Tuning an antibody against an FHA domain-containing protein

The starting design was an antibody Fv that sat against the strands and loops of a chordate FHA domain-containing protein, gripping it with loops from both chains. Nothing was tested in an assay: the structures and all effects on binding were a model's predictions.

The target: MKGYLKTTGWVFKLQAETTTVGTHRDCDLCLQNGGVEEHHALIEWSKSEPCFVLSDLNSAHGTYVNDCRIHNAAVRLTPGDELHFGYGGSTYQLAVESPSMSDIIYKLSICV

The starting design: VH: QVQLVQSGAELKKPGSSVKVSCKASGYSFTVYSINWVKQAPGQGLEWIGRIFPYNGETHYNQDFKDKATLTVDKSTNTAYMELSSLRSEDTAVYYCARNHKGGGLDWGQGTLVTVSS VL: DIQMTQSPSTLSASVGDRVTITCKASENIDFFVSWYQQKPGKAPKLLIYGADSLHTGVPSRFSGSGSGTDFTLTISSLQPDDFATYYCGQYDNYDRTFGQGTKVEVK

This is the structural model for those sequences.
């Protein structure tokens, strides 16, 4: 399976297993914007659905899918869904097809 | 400091079972998968499967789906692998390994399982 | 499943040599390759993740490169501590697979 989070200026490749989101330096997507917990959210591939699933880890300021807050819950993601975490950060769009290699900066792990 | 400490060596007879433990410390146990890897004597590395402690979800190498069972105990930060119906070809060192950020593996010290007829 | 083929299987080298080990994937795996060092009786040790990212504490003489199907681990100047077996591993698919290993031994 393939999954990407697209944002302005770069693309983040989702792992085949769990992608961690939070302020902790060991998170795969390390976010520095406001309202982000140390371990804030998880994005994982669910074999049984099949799809990517976003789980909020009981965050105080929220995990959002298409501007709708998910609170301490897991939701199925659809290509094109827009995600954001806490407040004041970037919006990430789920894509399932690879962007052009010549136009995209790939990130394994990033802190923004 | 991340540590994975595995249970001690096992000497088993064919047809029996064994349960290897892997106690984790130094990180948030529930948010990182635990992988298990077999290394038979003088051989390379063979992935058995992984378990995600947050929800207990497992993924197995098809070659091991009827051999290995992976579980976790979140209250003790411990992962387990049970091998059933042991045969001589199950003799190996078995490793647990945590996903490092970016997807590399941090390994436990290994557990030698010897199956002797 | 994705097969990883390492070359060479065994490599004889002297201290100070530049050592190159290659790994070829049976299909495009982007950059999802890790490299491990293993000494006899010890667990594998992570060197490189994401094809070219050096794990914390690994000496800078180790480097990784490649994308797609062809990947390389390079030791710029071999040291006595570097005689070991090296493995590549892929993690682009939810099943992990490893190369068969490359033993680097004293010439």

Antibody residues carry H: for the heavy chain or L: for the light, and unprefixed residues belong to the target. Numbering runs sequentially along each chain, without an antibody numbering scheme.

The heavy chain's CDR-H1 lay over Thr20 and His39, CDR-H2 covered Leu42 and Glu44, and CDR-H3 reached the loop from Arg25 to Asp28. The light chain met Lys13, Lys47 and Leu108, and both chains converged on Glu17. Each trial was built on, and compared with, the best design so far, called the baseline.

The first trial was H:F52L in CDR-H2, where the phenylalanine rested against Thr18, Leu42 and Glu44. It ranked better and became the baseline. Leucine kept only the Thr18 contact, while H:Tyr32 gained a hydrogen bond and packing with His39. A smaller hydrophobic side chain may have let the neighboring loop settle closer.

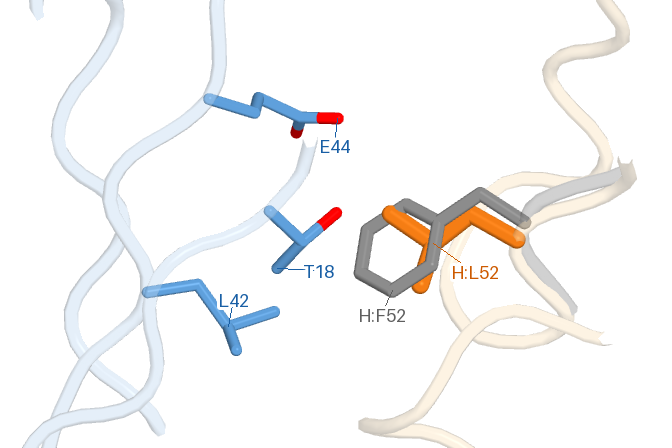
H:F52L beside Thr18, Leu42 and Glu44, with the old side chain gray, the new one orange and target residues blue. These views use one predicted model apiece and draw its polar contacts as dashes; the text counts only contacts that most of the models share.

Next came L:D92R, replacing a CDR-L3 aspartate that formed a salt bridge with Lys2. The design ranked far worse and was dropped. The model could no longer place the antibody reliably, plausibly because an attraction to the lysine had become a repulsion.

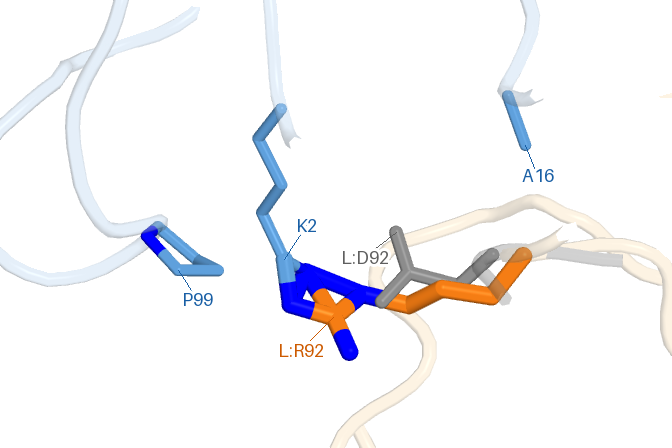
L:D92R, shown with Lys2, Ala16 and Pro99.

In CDR-L1, L:D30L changed an aspartate that paired with both Lys2 and Lys13. This also ranked far worse, again leaving the binding position uncertain. Leucine is similar in size but uncharged, which suggested that the lysines needed a negative partner.

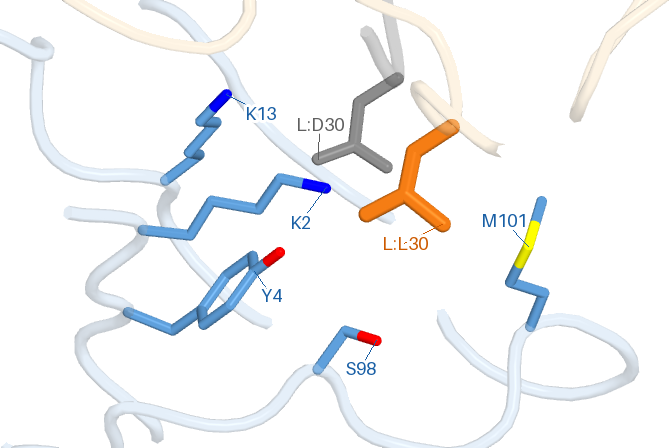
L:D30L among Lys2, Tyr4, Lys13, Ser98 and Met101.

H:N99R altered a CDR-H3 asparagine that was hydrogen-bonded to Glu17. The result ranked better and was carried forward. Arginine formed salt bridges with Glu17 and Asp28, and hydrogen bonds to Gln15 and the Thr18 backbone. H:Ser33 also picked up Glu17, and L:Tyr91 engaged Gln15. A long, positive side chain seemed well suited to spanning the two acidic residues.

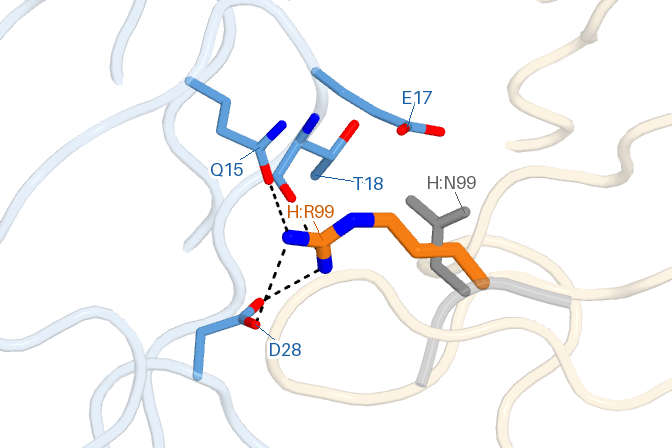
H:N99R with Gln15, Glu17, Thr18 and Asp28.

H:L52D returned to the CDR-H2 leucine, which now only grazed Thr18 and Glu44. It ranked far worse, so leucine stayed. The aspartate put a negative charge near Glu44, and although H:Asn35 gained a bond to Glu17, H:Arg50 lost its salt bridge there and CDR-H1 lost contacts with Thr20 and His39. Repulsion probably unsettled the heavy chain's fit.

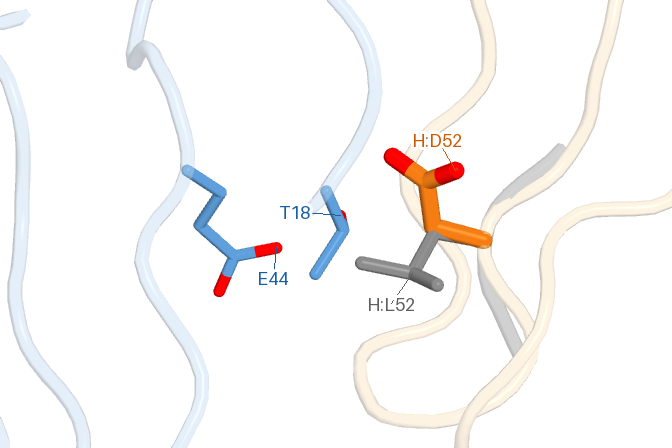
H:L52D next to Thr18 and Glu44.

L:Y91F took the hydroxyl off a CDR-L3 tyrosine that lay against Gln15 and hydrogen-bonded to it through its own backbone. The ranking was about the same, and the baseline stood. Phenylalanine lacked that bond but still met Gln15 and also touched Leu108, so the hydroxyl appeared dispensable.

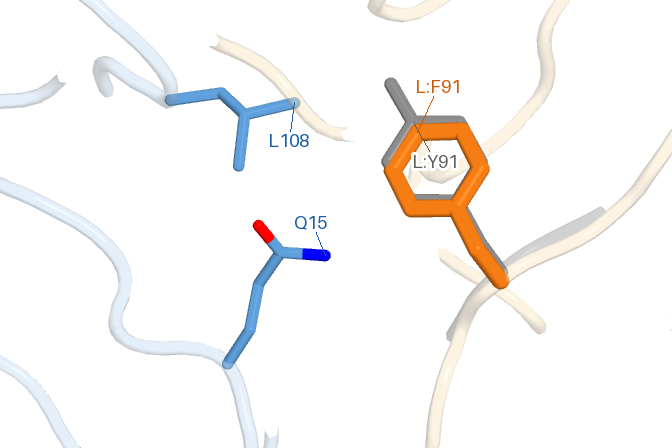
L:Y91F with Gln15 and Leu108.

The following trial combined H:S33K + H:Y54Q. The CDR-H1 serine had hydrogen-bonded to Glu17, and the CDR-H2 tyrosine had covered Leu42, Ser55 and Leu57. The pair ranked far worse. Lysine reached Glu17 and Thr18, but glutamine only brushed the leucines, and H:Val31 and H:Tyr32 both lost contacts. Crowding by the lysine or loss of the aromatic surface could each have been responsible.

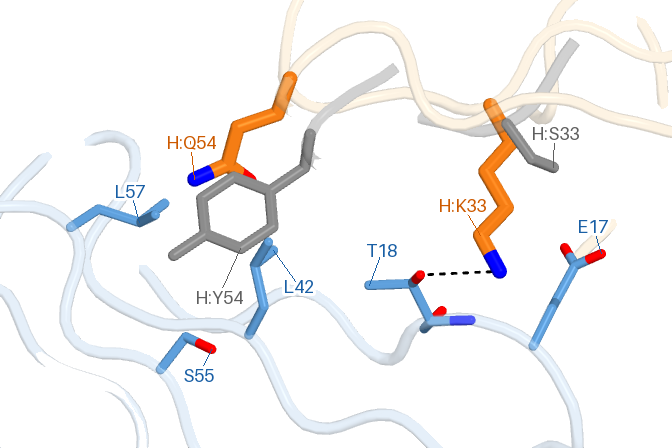
H:S33K + H:Y54Q with Glu17, Thr18, Leu42, Ser55 and Leu57.

H:H100V replaced a CDR-H3 histidine that had no lasting contact with the target. This one ranked better and joined the baseline. Valine just skimmed Asp28, while L:Asn93 gained contact with Met1 and L:Tyr91 lost its bond to Gln15. These small shifts did not explain the improvement.

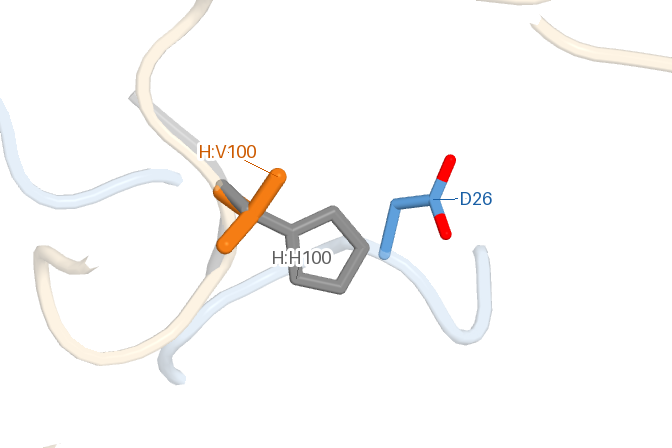
H:H100V, drawn with Asp26.

Then came H:E57H + L:N93T + L:Y94E. The CDR-H2 glutamate had sat near the like-charged Glu44. In CDR-L3, the asparagine had touched Met1, and the tyrosine had lain against Ala16 and Glu17 while bonding to the Trp45 backbone. Together they ranked better, and all were kept. Histidine hydrogen-bonded to Glu44, as did H:Asn55, and threonine lightly touched Ala16. The new glutamate bonded to Trp45 and formed a salt bridge with Lys47. Better charge matching was a likely reason, though no single swap could take the credit.

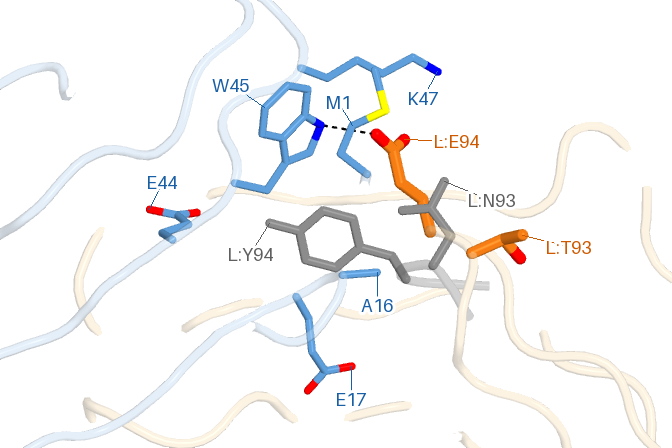
L:N93T + L:Y94E with Met1, Ala16, Glu17, Glu44, Trp45 and Lys47.

H:Y32L changed a CDR-H1 tyrosine that nestled among Thr20, Asp26 and His39, hydrogen-bonding to Thr20, His39 and the Asp26 backbone. It ranked worse and was set aside. Leucine retained just a glancing contact with Thr20. This polar spot apparently called for the tyrosine's reach and hydroxyl, and leucine offered neither.

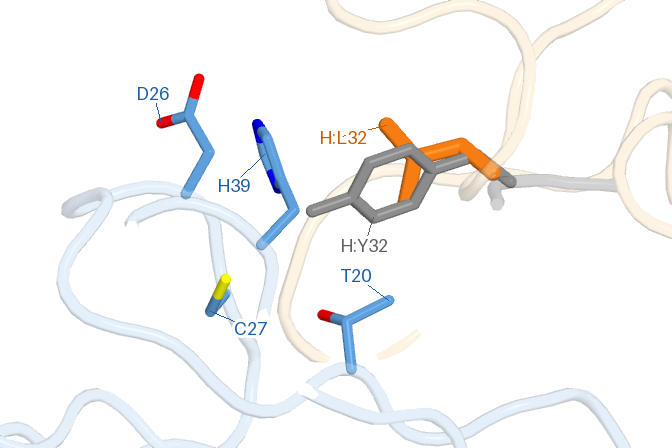
H:Y32L among Thr20, Asp26, Cys27 and His39.

H:R50N shortened a CDR-H2 arginine that, in this baseline, leaned against Glu17. The design ranked about level, and arginine was retained. Asparagine hardly reached Glu17, while H:Arg99 regained a bond to Gln15. Glu17 had other partners, which may have made this one expendable.

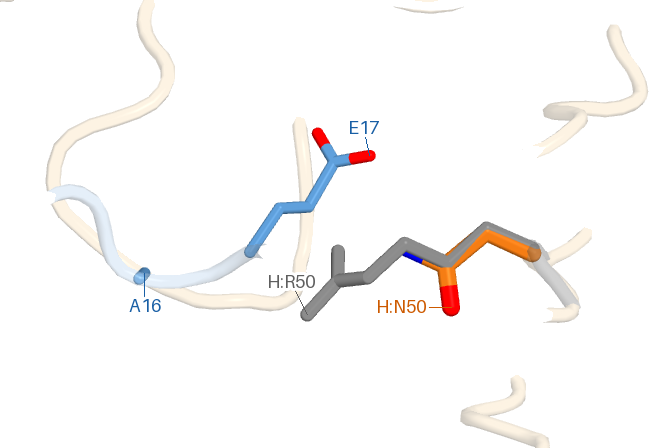
H:R50N near Ala16 and Glu17.

Another trial combined H:R50H + H:H57F + H:K101E. The arginine had contacted Glu17, the histidine had bonded to Glu44, and the CDR-H3 lysine had rested on Asp26 while bonding to the Arg25 backbone. The combination ranked far worse. The new histidine still touched Glu17, but phenylalanine met Glu44 without a hydrogen bond, and glutamate brought its negative charge up to Asp26. Repulsion and lost hydrogen bonds were both plausible causes, and the swaps' effects could not be separated.

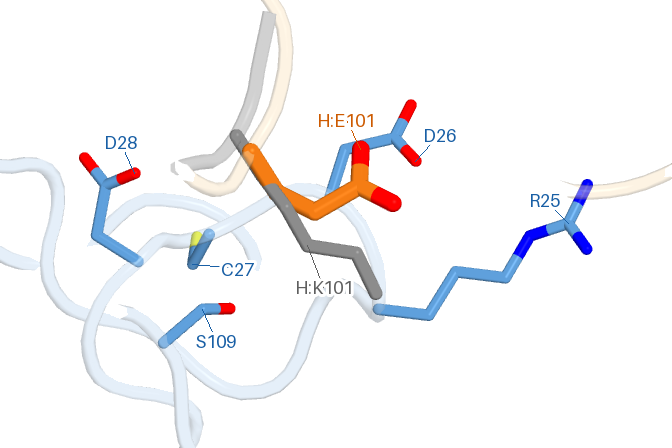
H:K101E with Arg25, Asp26, Cys27, Asp28 and Ser109.

L:F31D + L:F32D replaced neighboring phenylalanines in CDR-L1. Both had touched Lys13 and Leu108, with the first also meeting Tyr106 and the second Gln15. The pair ranked better and became the baseline. L:Asp31 made no consistent contact, but L:Asp32 formed a salt bridge with Lys13, and L:Asp92 gained one too. Charge pairing around this lysine seemed to outweigh the lost aromatic packing, although neither swap was tested alone.

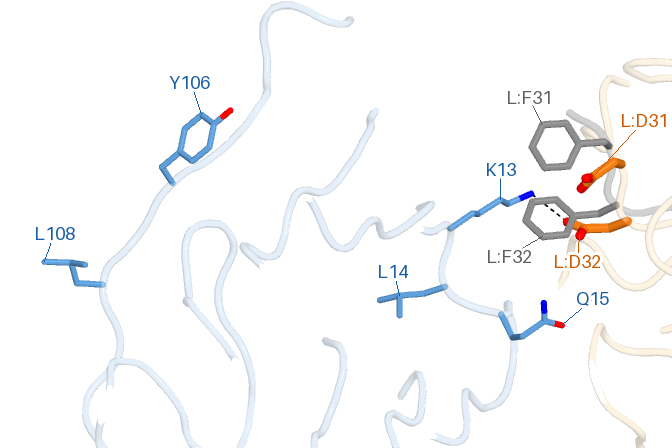
L:F31D + L:F32D with Lys13, Leu14, Gln15, Tyr106 and Leu108.

H:G102T added a side chain to a CDR-H3 glycine whose backbone hydrogen-bonded to Asp28. It ranked worse. That bond survived, but H:Val31 lost Leu57 and H:Tyr32 lost its bond to Thr20. A branched residue may have strained the loop or nudged the heavy chain out of place.

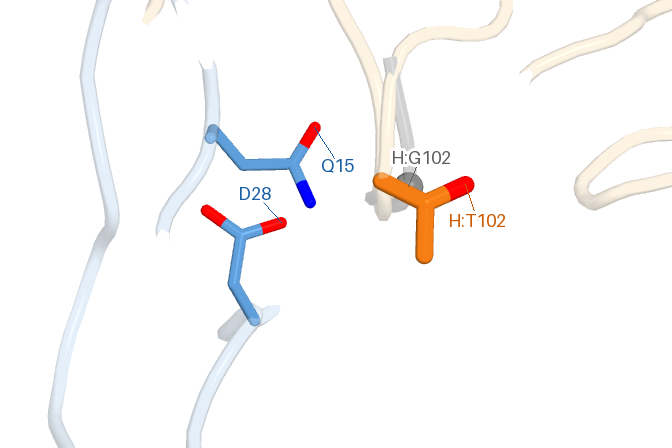
H:G102T beside Gln15 and Asp28.

H:S33R revisited the serine bonded to Glu17, this time on its own. The outcome was a far worse ranking. Arginine made a salt bridge with Glu17 and hydrogen bonds to Thr18, yet H:Val31 and H:Tyr32 both came off Thr20. As with the earlier lysine, a long side chain probably pried CDR-H1 away, even though its charge was suitable.

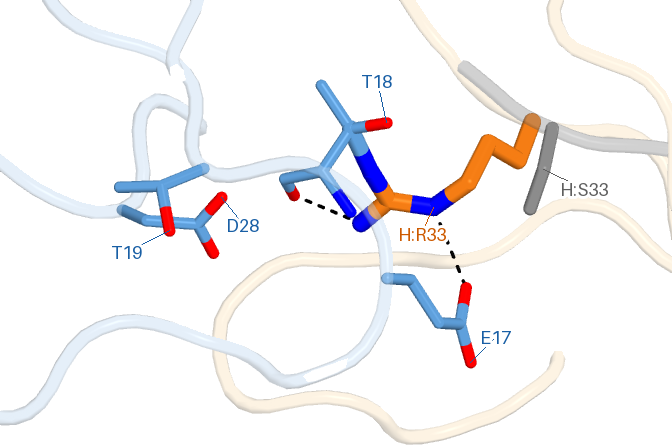
H:S33R with Glu17, Thr18, Thr19 and Asp28.

H:R99E reversed the charge of the arginine that lay along Glu17, bonded to Thr18 and paired with Asp28. This ranked far worse too. Glutamate kept a bond to Thr18 but lost the salt bridge and faced the like charge of Glu17, from which H:Ser33 also let go. With asparagine falling between arginine and glutamate, the ranking at this position appeared to follow charge.

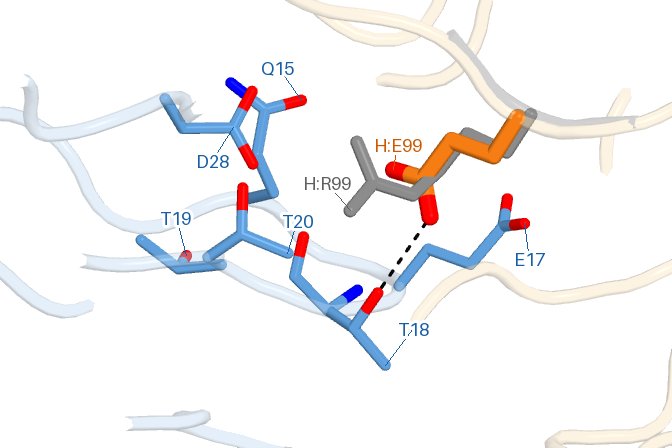
H:R99E amid Gln15, Glu17, Thr18, Thr19, Thr20 and Asp28.

H:S33N put a modestly larger, neutral residue in place of the serine that bonded to Glu17. It ranked worse, and serine stayed. Asparagine touched Glu17 and bonded to Thr18, and new contacts appeared at Gln15. However, H:Tyr32 lost its bond to Thr20 and H:Arg50 its salt bridge with Glu17. The milder setback fitted the idea that room here was limited.

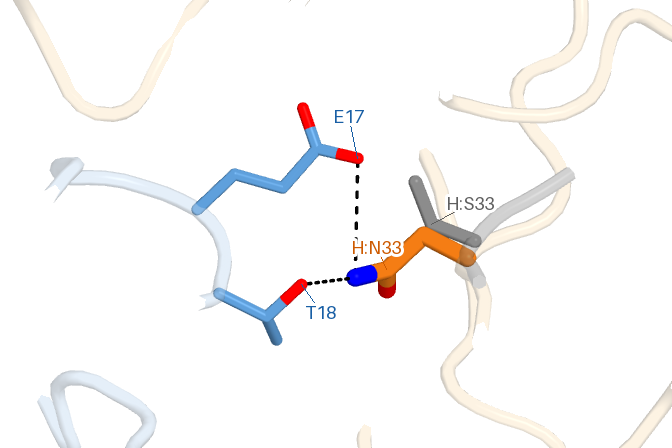
H:S33N next to Glu17 and Thr18.

H:R50G + H:G102E + L:N28R changed the arginine paired with Glu17, the glycine bonded to Asp28, and a CDR-L1 asparagine that grazed Lys2. The set ranked worse and was discarded. The new glycine had no stable contact, glutamate preserved the backbone bond to Asp28, and the light chain's new arginine only brushed Ile104. Since H:R50N had been tolerated and H:G102T had ranked worse, filling the glycine position was a reasonable suspect, but an unproven one.

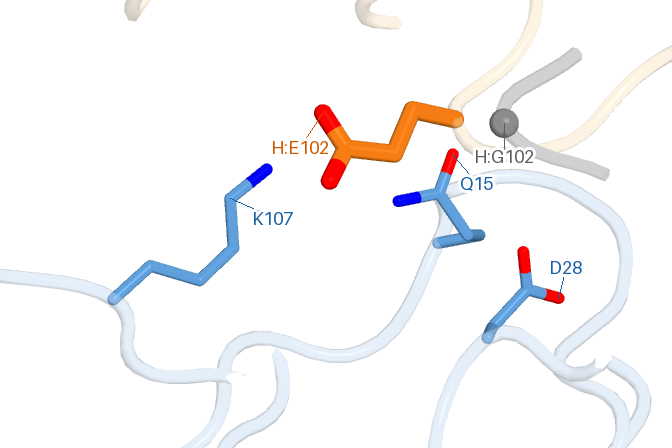
H:G102E with Gln15, Asp28 and Lys107.

The best design overall was therefore the baseline reached with the CDR-L1 aspartates, carrying H:F52L + H:E57H + H:N99R + H:H100V + L:F31D + L:F32D + L:N93T + L:Y94E. It ranked far better than the start, and its interface was predicted with confidence.

The final design: VH: QVQLVQSGAELKKPGSSVKVSCKASGYSFTVYSINWVKQAPGQGLEWIGRILPYNGHTHYNQDFKDKATLTVDKSTNTAYMELSSLRSEDTAVYYCARRVKGGGLDWGQGTLVTVSS VL: DIQMTQSPSTLSASVGDRVTITCKASENIDDDVSWYQQKPGKAPKLLIYGADSLHTGVPSRFSGSGSGTDFTLTISSLQPDDFATYYCGQYDTEDRTFGQGTKVEVK

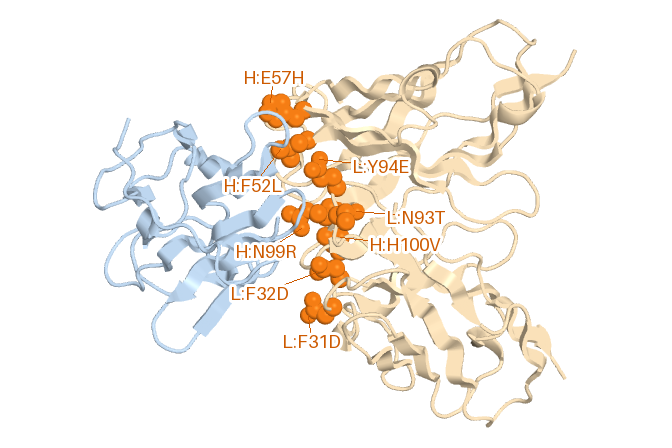
The whole final complex, with the target pale blue, the antibody pale orange and side chains that differ from the start as orange spheres.

Taken together, the predictions favored matching the target's charges patch by patch. The acidic Glu17 and Asp28 were best served by the long, positive H:Arg99, with L:Arg96 and the more replaceable H:Arg50 also pairing with Glu17. Lys2 and Lys13 called for acidic side chains, above all L:Asp30 and L:Asp92, joined by L:Asp32. On evidence from combined swaps only, the predictions also favored glutamate at L:94 near Trp45 and Lys47, a hydrogen-bonding histidine at H:57 facing Glu44, and lysine at H:101 beside Asp26.

The favored fit relied on H:Tyr32 bonding among Thr20, Asp26 and His39, with a small serine at H:33, a compact hydrophobic leucine at H:52 and glycine at H:102. H:Tyr54 covered Leu42 and Leu57, though it was never changed alone. What the predictions disfavored was negative charge near Glu17, Glu44 or probably Asp26, loss of the aspartates facing Lys2 and Lys13, and added bulk at H:33 or H:102, where even attractive new contacts could come at the expense of CDR-H1's hold on the target.